A tyrosine at the end of a helix marks the site on this target, a LytTR family DNA-binding domain-containing protein from Telluribacter. The starting binder, a nanobody, gathers aromatic side chains around that tyrosine and extends its loops toward a glutamate. Every structure and every effect on binding described here is predicted by computation, not measured.

Target sequence: MHLYPSVSTPKVPSVHVGAHTHVNPNTIVRMVALRNYTQLFFTDRKSFIVSRTLKYLEETLQPYGNFVRINRHESVNELYVKKCLKSGVVILRDESRIVPSRRRAKKTFEYFNGVQRLY

Starting nanobody: QVQLQESGGGLVQPGGSLRLSCIASGRTFSILAMGWFRQVPGKERTFVSGIKWRTGKTYYVNSVKGRFTISRDRAKNTVYLQMNSLKPEDTAVYYCAALLRGEPDYYWGQGTQVTVSS

Here is the predicted structure of the unmutated complex.
């Protein structure tokens, strides 16, 4: 006999990312382009590779989370950004360093440090 | 850390309109994005629309593009969903959702029922 009623937790949204796999987008730390494939890195499971481009995954996942393209090959989940240096280098909570493309460096710093041009 | 309160649901005829609102309170400074999901009994919640809090960029599931418009009022910590040209297949419980910095799970409102029926 259970002393407390079972309380259903809210379902966490799952998104199909390829390889017959659905994941909670908020568990994705970063995504790395490998030509026409993308490697997904997670907080709670081993990384794996899917036969989908980084651009495709960004478009699919943006509604569910905050993924920011840092350079030609990498997007990071803003949930796991610890800080962003003046150079635009993004430091993740696991101390990984993601170096922005030269073109994106200023925009990257401004994005993560809250400085935005008013339009 | 935030509380979300939806309003604006109801019963409407096909082709009608409704406007949903969701007010956030609490630690709203950490909000990265807000949006709407919907759920039909026996099925999982599915994305409807979202808005990035700082930039205002909007996203929609294909089935609602051109009919639904999401907007935000940052001063009031409120997100809105204007739903036009409603169809019976839009019938669901609509949930406000918020994504906060450092919080891997969404925060959810209590849900508001939208019923499109003649």
């Amino acid at each position: 006999m259970h002393l407390y009623p079972s309380v259903s937790t809210p379902k966490v949204p799952s998104v199909h990312v390829g390889a017959h796999t659905h994941v909670n987008p908020n568990t994705i730390v970063r995504m790395v382009a490998l030509r026409n494939y993308t490697q997904l890195f997670f907080t709670d499971r081993k990384s794996f590779i899917v036969s989908r481009t980084l651009k495709y995954l960004e478009e699919t996942l943006q509604p569910y989370g905050n993924f920011v393209r840092i350079n030609r090959h990498e997007s990071v989940n803003e949930l796991y950004v610890k800080k962003c240096l003046k150079s635009g280098v993004v430091i993740l909570r696991d101390e990984s360093r993601i170096v922005p493309s030269r073109r994106r460096a200023k925009k990257t710093f401004e994005y993560f440090n809250g400085v935005q041009r008013l339009y | 850390q935030v509380q979300l309160q939806e309003s604006g649901g109801g019963l409407v005829q096909p082709g009608g309109s409704l406007r949903l609102s969701c007010i956030a309170s609490g630690r709203t400074f950490s909000i990265l994005a807000m949006g709407w999901f919907r759920q039909v009994p026996g099925k999982e919640r599915t994305f409807v629309s979202g808005i990035k809090w700082r930039t205002g960029k909007t996203y929609y599931v294909n089935s609602v593009k051109g009919r639904f418009t999401i907007s935000r009022d940052r001063a009031k910590n409120t997100v809105y969903l204007q739903m036009n040209s409603l169809k019976p297949e839009d019938t669901a419980v609509y949930y406000c959702a918020a994504l906060l910095r450092g919080e891997p799970d969404y925060y959810w409102g209590q849900g508001t029922q939208v019923t499109v029926s003649s």

Residues are numbered sequentially along each chain, not by an antibody scheme. The target's tyrosine is Tyr64, and its glutamate is Glu78. Each variant makes one substitution in the working design, the best design so far.

## Leucine at position 54

What happens when the binder's CDR2 takes Arg54→Leu? The variant ranks lower and is set aside. Arginine forms a salt bridge with the target's Glu78 and a hydrogen bond to the backbone of its Tyr111. Leucine's side chain can do neither, which may be why the variant cannot be placed reliably on the target.

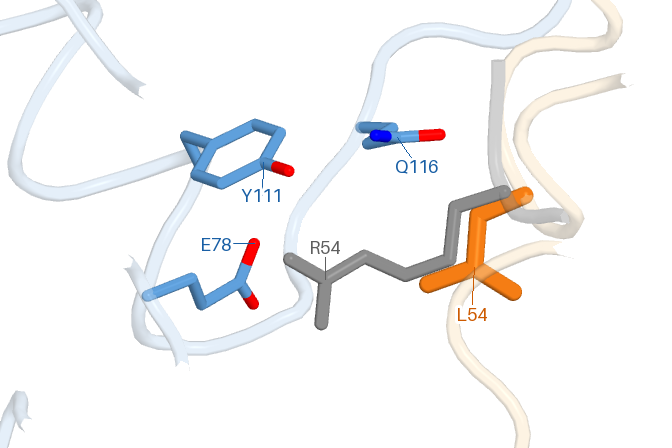
Arg54→Leu is laid onto the earlier design's pose near target Glu78, Tyr111 and Gln116, with the old side chain gray, the new one orange and target residues blue. Each close-up shows one of several predicted models, with close polar atoms joined by dashes; only those that persist from model to model count as bonds in the text.

## Glycine at position 30

Does Ser30→Gly in CDR1 make a difference? It is predicted to be neutral, and serine stays. Neither residue keeps a lasting contact with the target, so there appears to be little to lose.

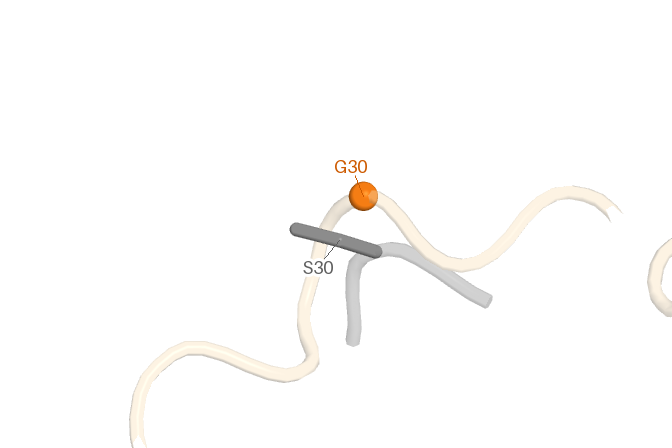
Ser30→Gly is shown with no target residue close enough to draw.

## Phenylalanine at position 54

How does an aromatic ring fare, with Arg54→Phe? It comes out behind in the prediction. Phenylalanine offers a broad surface but cannot reproduce arginine's bonds to target Glu78 and Tyr111, and no dependable binding arrangement emerges. Bulk seems a poor replacement for a charged hydrogen-bond donor.

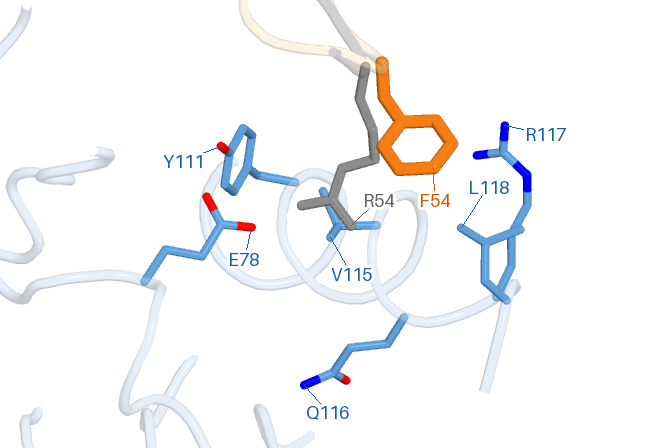
Arg54→Phe appears among target residues including Glu78, Tyr111 and Val115.

## Valine at position 52

What does Lys52→Val do in CDR2? Predicted affinity falls, so lysine stays. It donates hydrogen bonds to the target backbone at Gln62 and Gly65, and both bonds with and rests against Asn66. Valine is short and nonpolar, and its inability to make those bonds plausibly explains why the binder's placement becomes uncertain.

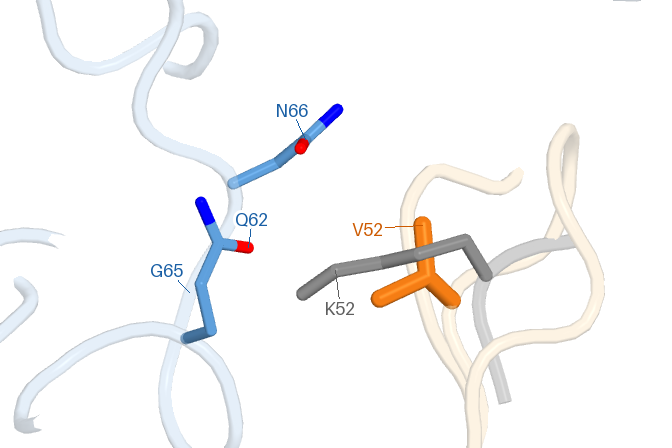
Lys52→Val is shown beside target Gln62, Gly65 and Asn66.

## Leucine at position 33

What follows from a larger side chain in CDR1, Ala33→Leu? The variant ranks higher and becomes the working design. Alanine only grazes the target's Asn66, whereas leucine settles against its Gly65, a contact the binder's Leu99 gives up. Glycine leaves the backbone exposed, and leucine probably has the reach to cover it.

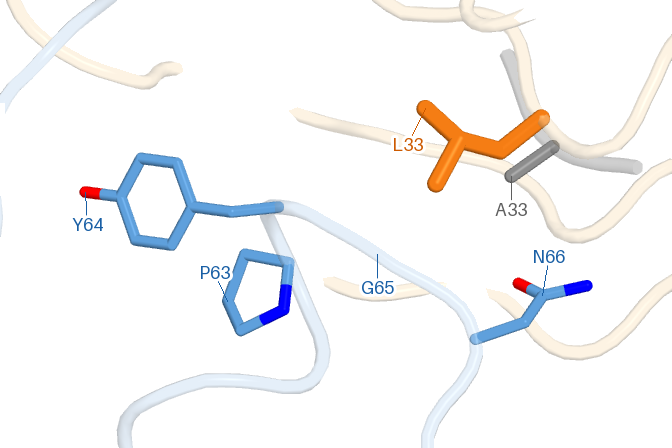
Ala33→Leu faces the target stretch from Pro63 to Asn66.

## Leucine at position 52

With Leu33 in place, how does Lys52→Leu perform? It is predicted to be strongly deleterious and is discarded. Lysine hydrogen-bonds to the target's Gln62, Gly65 and Asn66, while the leucine variant finds no convincing fit. Since valine and leucine both rank lower, the likely problem is the missing amino group more than side-chain size.

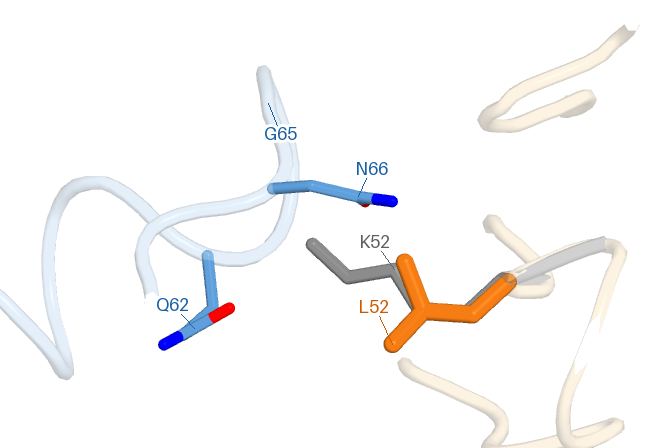
Lys52→Leu is laid onto the earlier design's pose beside target Gln62, Gly65 and Asn66.

## Glutamine at position 33

What if position 33 turns polar, through Leu33→Gln? The substitution is predicted to be harmful, and leucine remains. Glutamine trades packing against target Gly65 for a hydrogen bond to the Pro63 backbone. Meanwhile, binder Lys52 loses a hydrogen bond to target Gln62, and binder Tyr106 stops packing against target Tyr64. The new bond apparently does not repay these losses.

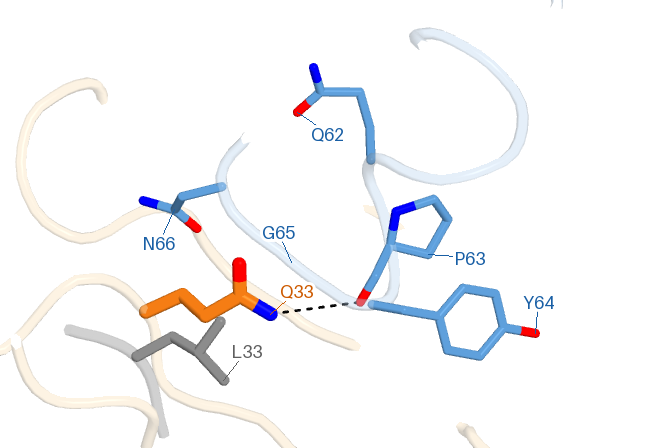
Leu33→Gln is drawn with target residues Gln62 through Asn66.

## Tyrosine at position 101

How does Arg101→Tyr in CDR3 affect the design? Predicted affinity rises, and tyrosine is carried forward. Although arginine pairs with target Glu78 in the starting complex, it has no stable partner in the working design. Tyrosine hydrogen-bonds to the target's Val81 backbone and to its Arg93. Removing a positive charge near that target arginine may also help.

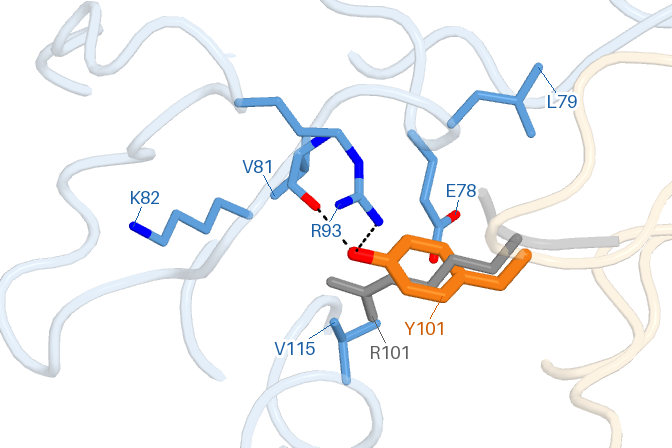
Arg101→Tyr is shown with target residues including Glu78, Val81 and Arg93.

## Glutamine at position 33, with Tyr101

What does Leu33→Gln do now that Tyr101 is present? It again ranks lower and is not kept. This time glutamine preserves the contact with target Gly65 and bonds to Asn66 and the Pro63 backbone. Binder Lys52 and Leu99 gain some packing, but Lys52 loses its bond to target Asn66, and binder Tyr106 leaves target Asn26. Glutamine may be competing with the lysine for a partner.

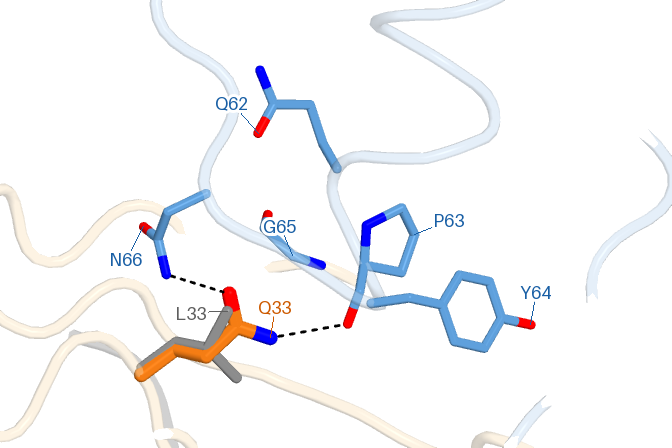
Leu33→Gln appears beside target Gln62, Pro63, Tyr64, Gly65 and Asn66.

## Serine at position 33

And a small polar residue, Leu33→Ser? This variant comes out behind in the prediction. Serine bonds to target Asn66 but gives up leucine's contact with Gly65. Binder Tyr59 gains packing against target Pro63, while Lys52 loses a bond to target Gln62 and Tyr106 loses contact with target Asn26. Nonpolar cover seems worth more here than a hydrogen bond.

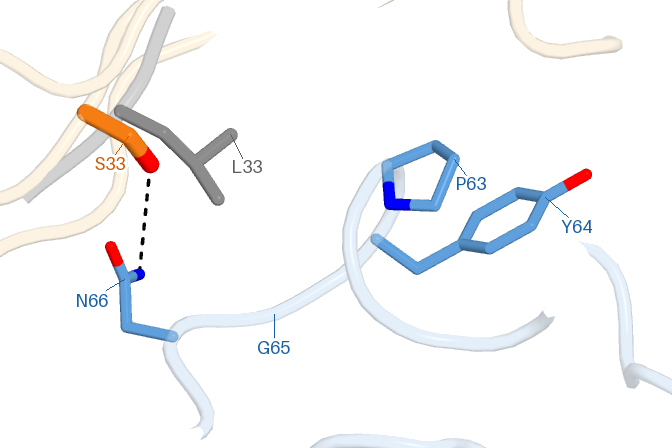
Leu33→Ser is shown against target residues Pro63 through Asn66.

## Lysine at position 54

What comes of exchanging one positive residue for another, Arg54→Lys? The substitution is predicted to be beneficial and joins the working design. Lysine retains the salt bridge to target Glu78 and the bond to the Tyr111 backbone, and it also lies against Tyr111. Elsewhere, the backbone of binder Leu32 bonds to target Asn66, and binder Lys52 gains packing against target Gln62. The slimmer tip probably delivers the same charge with a closer fit.

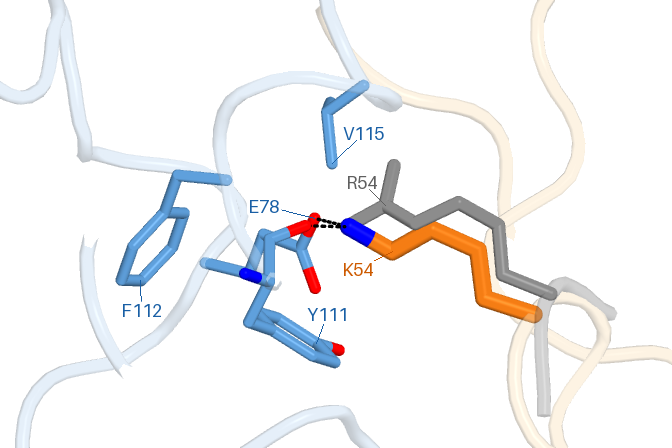
Arg54→Lys is drawn with target Glu78, Tyr111, Phe112 and Val115.

## Arginine at position 33

How does the site respond to a positive charge from Leu33→Arg? Predicted affinity falls sharply, so leucine stays. Arginine still touches target Gly65 and adds a bond to the Pro63 backbone, but the binder shifts. Its Lys52 loses the backbone bonds to target Gln62 and Gly65, along with its packing against Gln62. A long cation may crowd or repel that lysine.

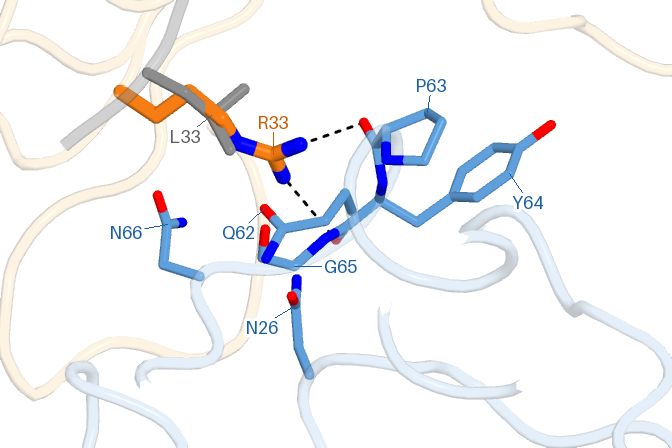
Leu33→Arg is shown with target Asn26 and residues Gln62 through Asn66.

## Glycine at position 30, with Lys54

Does Ser30→Gly matter in the current working design? It is again predicted to be harmless, with no advantage, and is not adopted. Neither residue engages the target steadily. Binder Lys54 picks up target Gln116 and binder Trp108 bonds to the target's Pro10 backbone, while binder Tyr106 loses target Pro13. Contacts can evidently rearrange with little net effect.

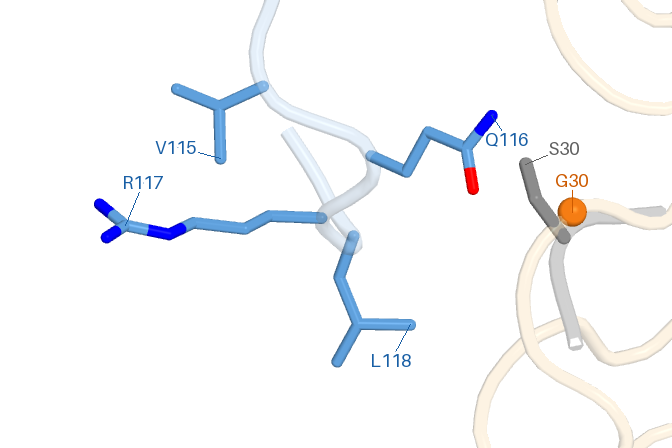
Ser30→Gly appears near target Val115, Gln116, Arg117 and Leu118.

## Tyrosine at position 102

What does another CDR3 tyrosine bring, through Gly102→Tyr? The variant ranks far lower and is dropped. Glycine only brushes target Leu79 and Arg93, whereas tyrosine rests against Arg93. However, binder Tyr101 abandons the target's Val81 backbone for Glu78, and the binder also loses Leu32's bond to Asn66 and Tyr106's contact with Pro13. Glycine's small size or flexibility may let the loop seat its neighbours.

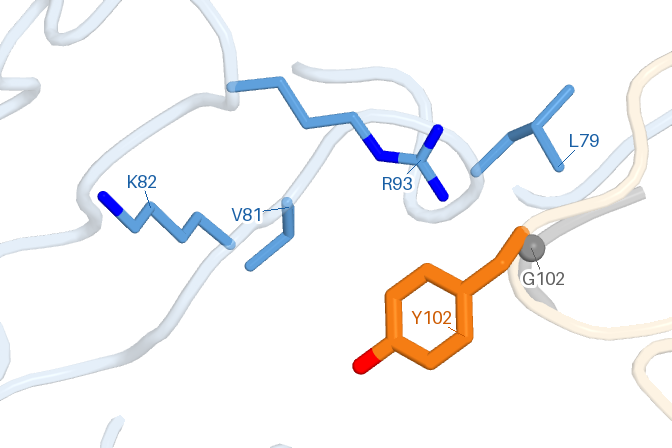
Gly102→Tyr is drawn with target Leu79, Val81, Lys82 and Arg93.

## Isoleucine at position 28

What is the effect of Thr28→Ile in CDR1? It is predicted to be very harmful, and threonine stays. Neither residue holds a contact with the target, so local interactions do not explain the result. Farther away, binder Leu32, Leu33 and Phe37 lose contacts along target Tyr64 to Asn66, while binder Lys52, Gly102 and Pro104 gain others, including a Lys52 salt bridge to target Glu78. A change in loop shape is one possible cause.

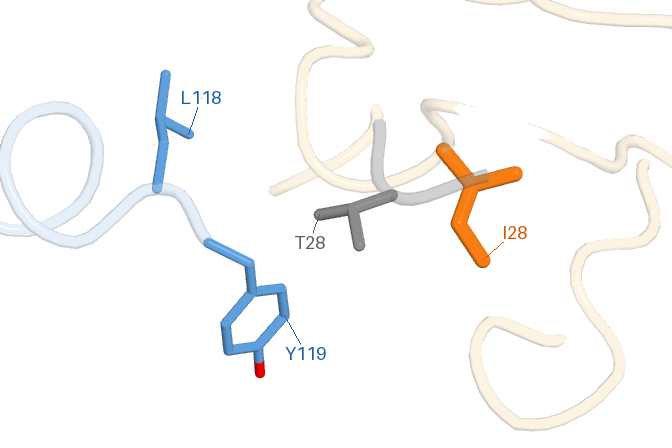
Thr28→Ile is shown near target Leu118 and Tyr119.

## Serine at position 33, with Lys54

How does Leu33→Ser fare alongside Lys54? It is predicted to be deleterious here too, and leucine is retained. Serine again exchanges packing against target Gly65 for a bond to Asn66. Binder Leu32 gains packing against Asn66, but Lys52 loses hydrogen bonds to target Gln62 and Asn66. Every polar replacement at position 33 costs Lys52 some bonding, which suggests that the two positions are coupled.

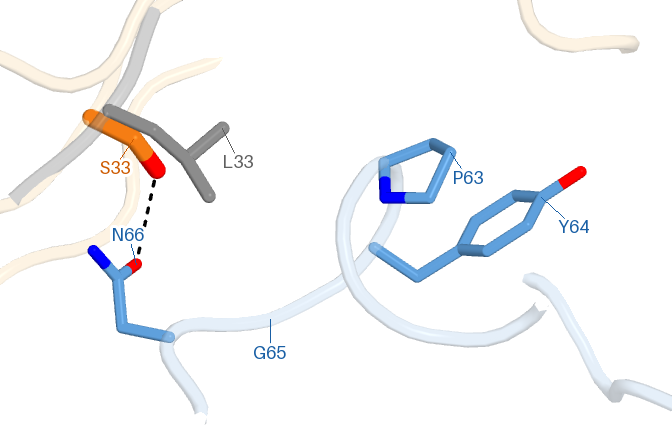
Leu33→Ser appears beside target Pro63, Tyr64, Gly65 and Asn66.

## Asparagine at position 59

What happens with Tyr59→Asn in CDR2? The variant comes out far behind in the prediction, so tyrosine stays. Its ring lies against target Gln62, whereas asparagine touches Pro63 instead. Binder Lys52 loses bonds to target Gln62 and Asn66, and binder Leu32 loses its backbone bond to Asn66. The ring may brace Gln62 and the polar network around it.

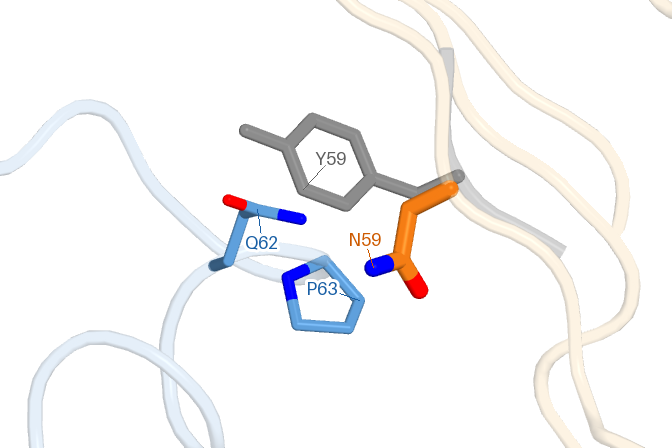
Tyr59→Asn is shown with target Gln62 and Pro63.

## What the target wants

The best design carries Ala33→Leu, Arg54→Lys and Arg101→Tyr. It ranks far higher than the starting nanobody, and its interface is predicted with confidence.

Final sequence: QVQLQESGGGLVQPGGSLRLSCIASGRTFSILLMGWFRQVPGKERTFVSGIKWKTGKTYYVNSVKGRFTISRDRAKNTVYLQMNSLKPEDTAVYYCAALLYGEPDYYWGQGTQVTVSS

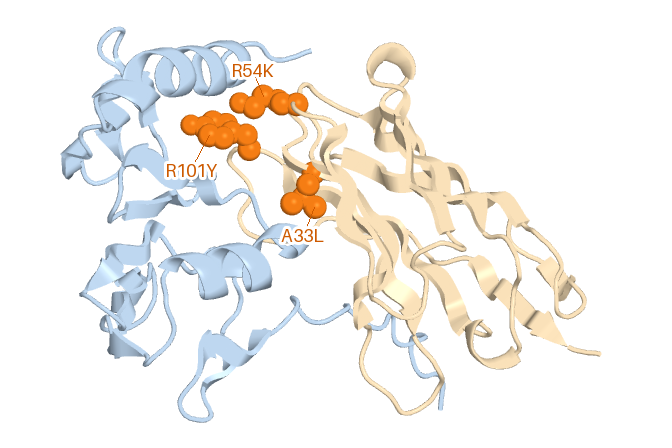
The whole final complex shows the target in pale blue and the binder in pale orange, with side chains that differ from the start as orange spheres.

The predictions favor positively charged hydrogen-bond donors in CDR2. Binder Lys52 serves the target's Gln62, Gly65 and Asn66, while position 54 reaches the target's Glu78 and Tyr111, with lysine preferred to arginine. They also favor a nonpolar leucine at position 33 over target Gly65, a tyrosine at 59 against target Gln62, and a tyrosine at 101 that reaches the target's Val81 backbone.

The binder's aromatic Phe37, Phe47, Tyr106 and Trp108 cover the target surface formed by Pro10, Pro13, Pro63 and Tyr64. No variant tests them, so their value is inferred from the modelled contacts alone.

The predictions disfavor hydrophobic replacements at binder positions 52 and 54, polar or charged ones at 33, asparagine at 59, tyrosine at 102 and isoleucine at 28. Position 30 accepts serine or glycine. On this target, a new contact is best judged together with what it does to its neighbours, above all the hydrogen bonds of the binder's Lys52.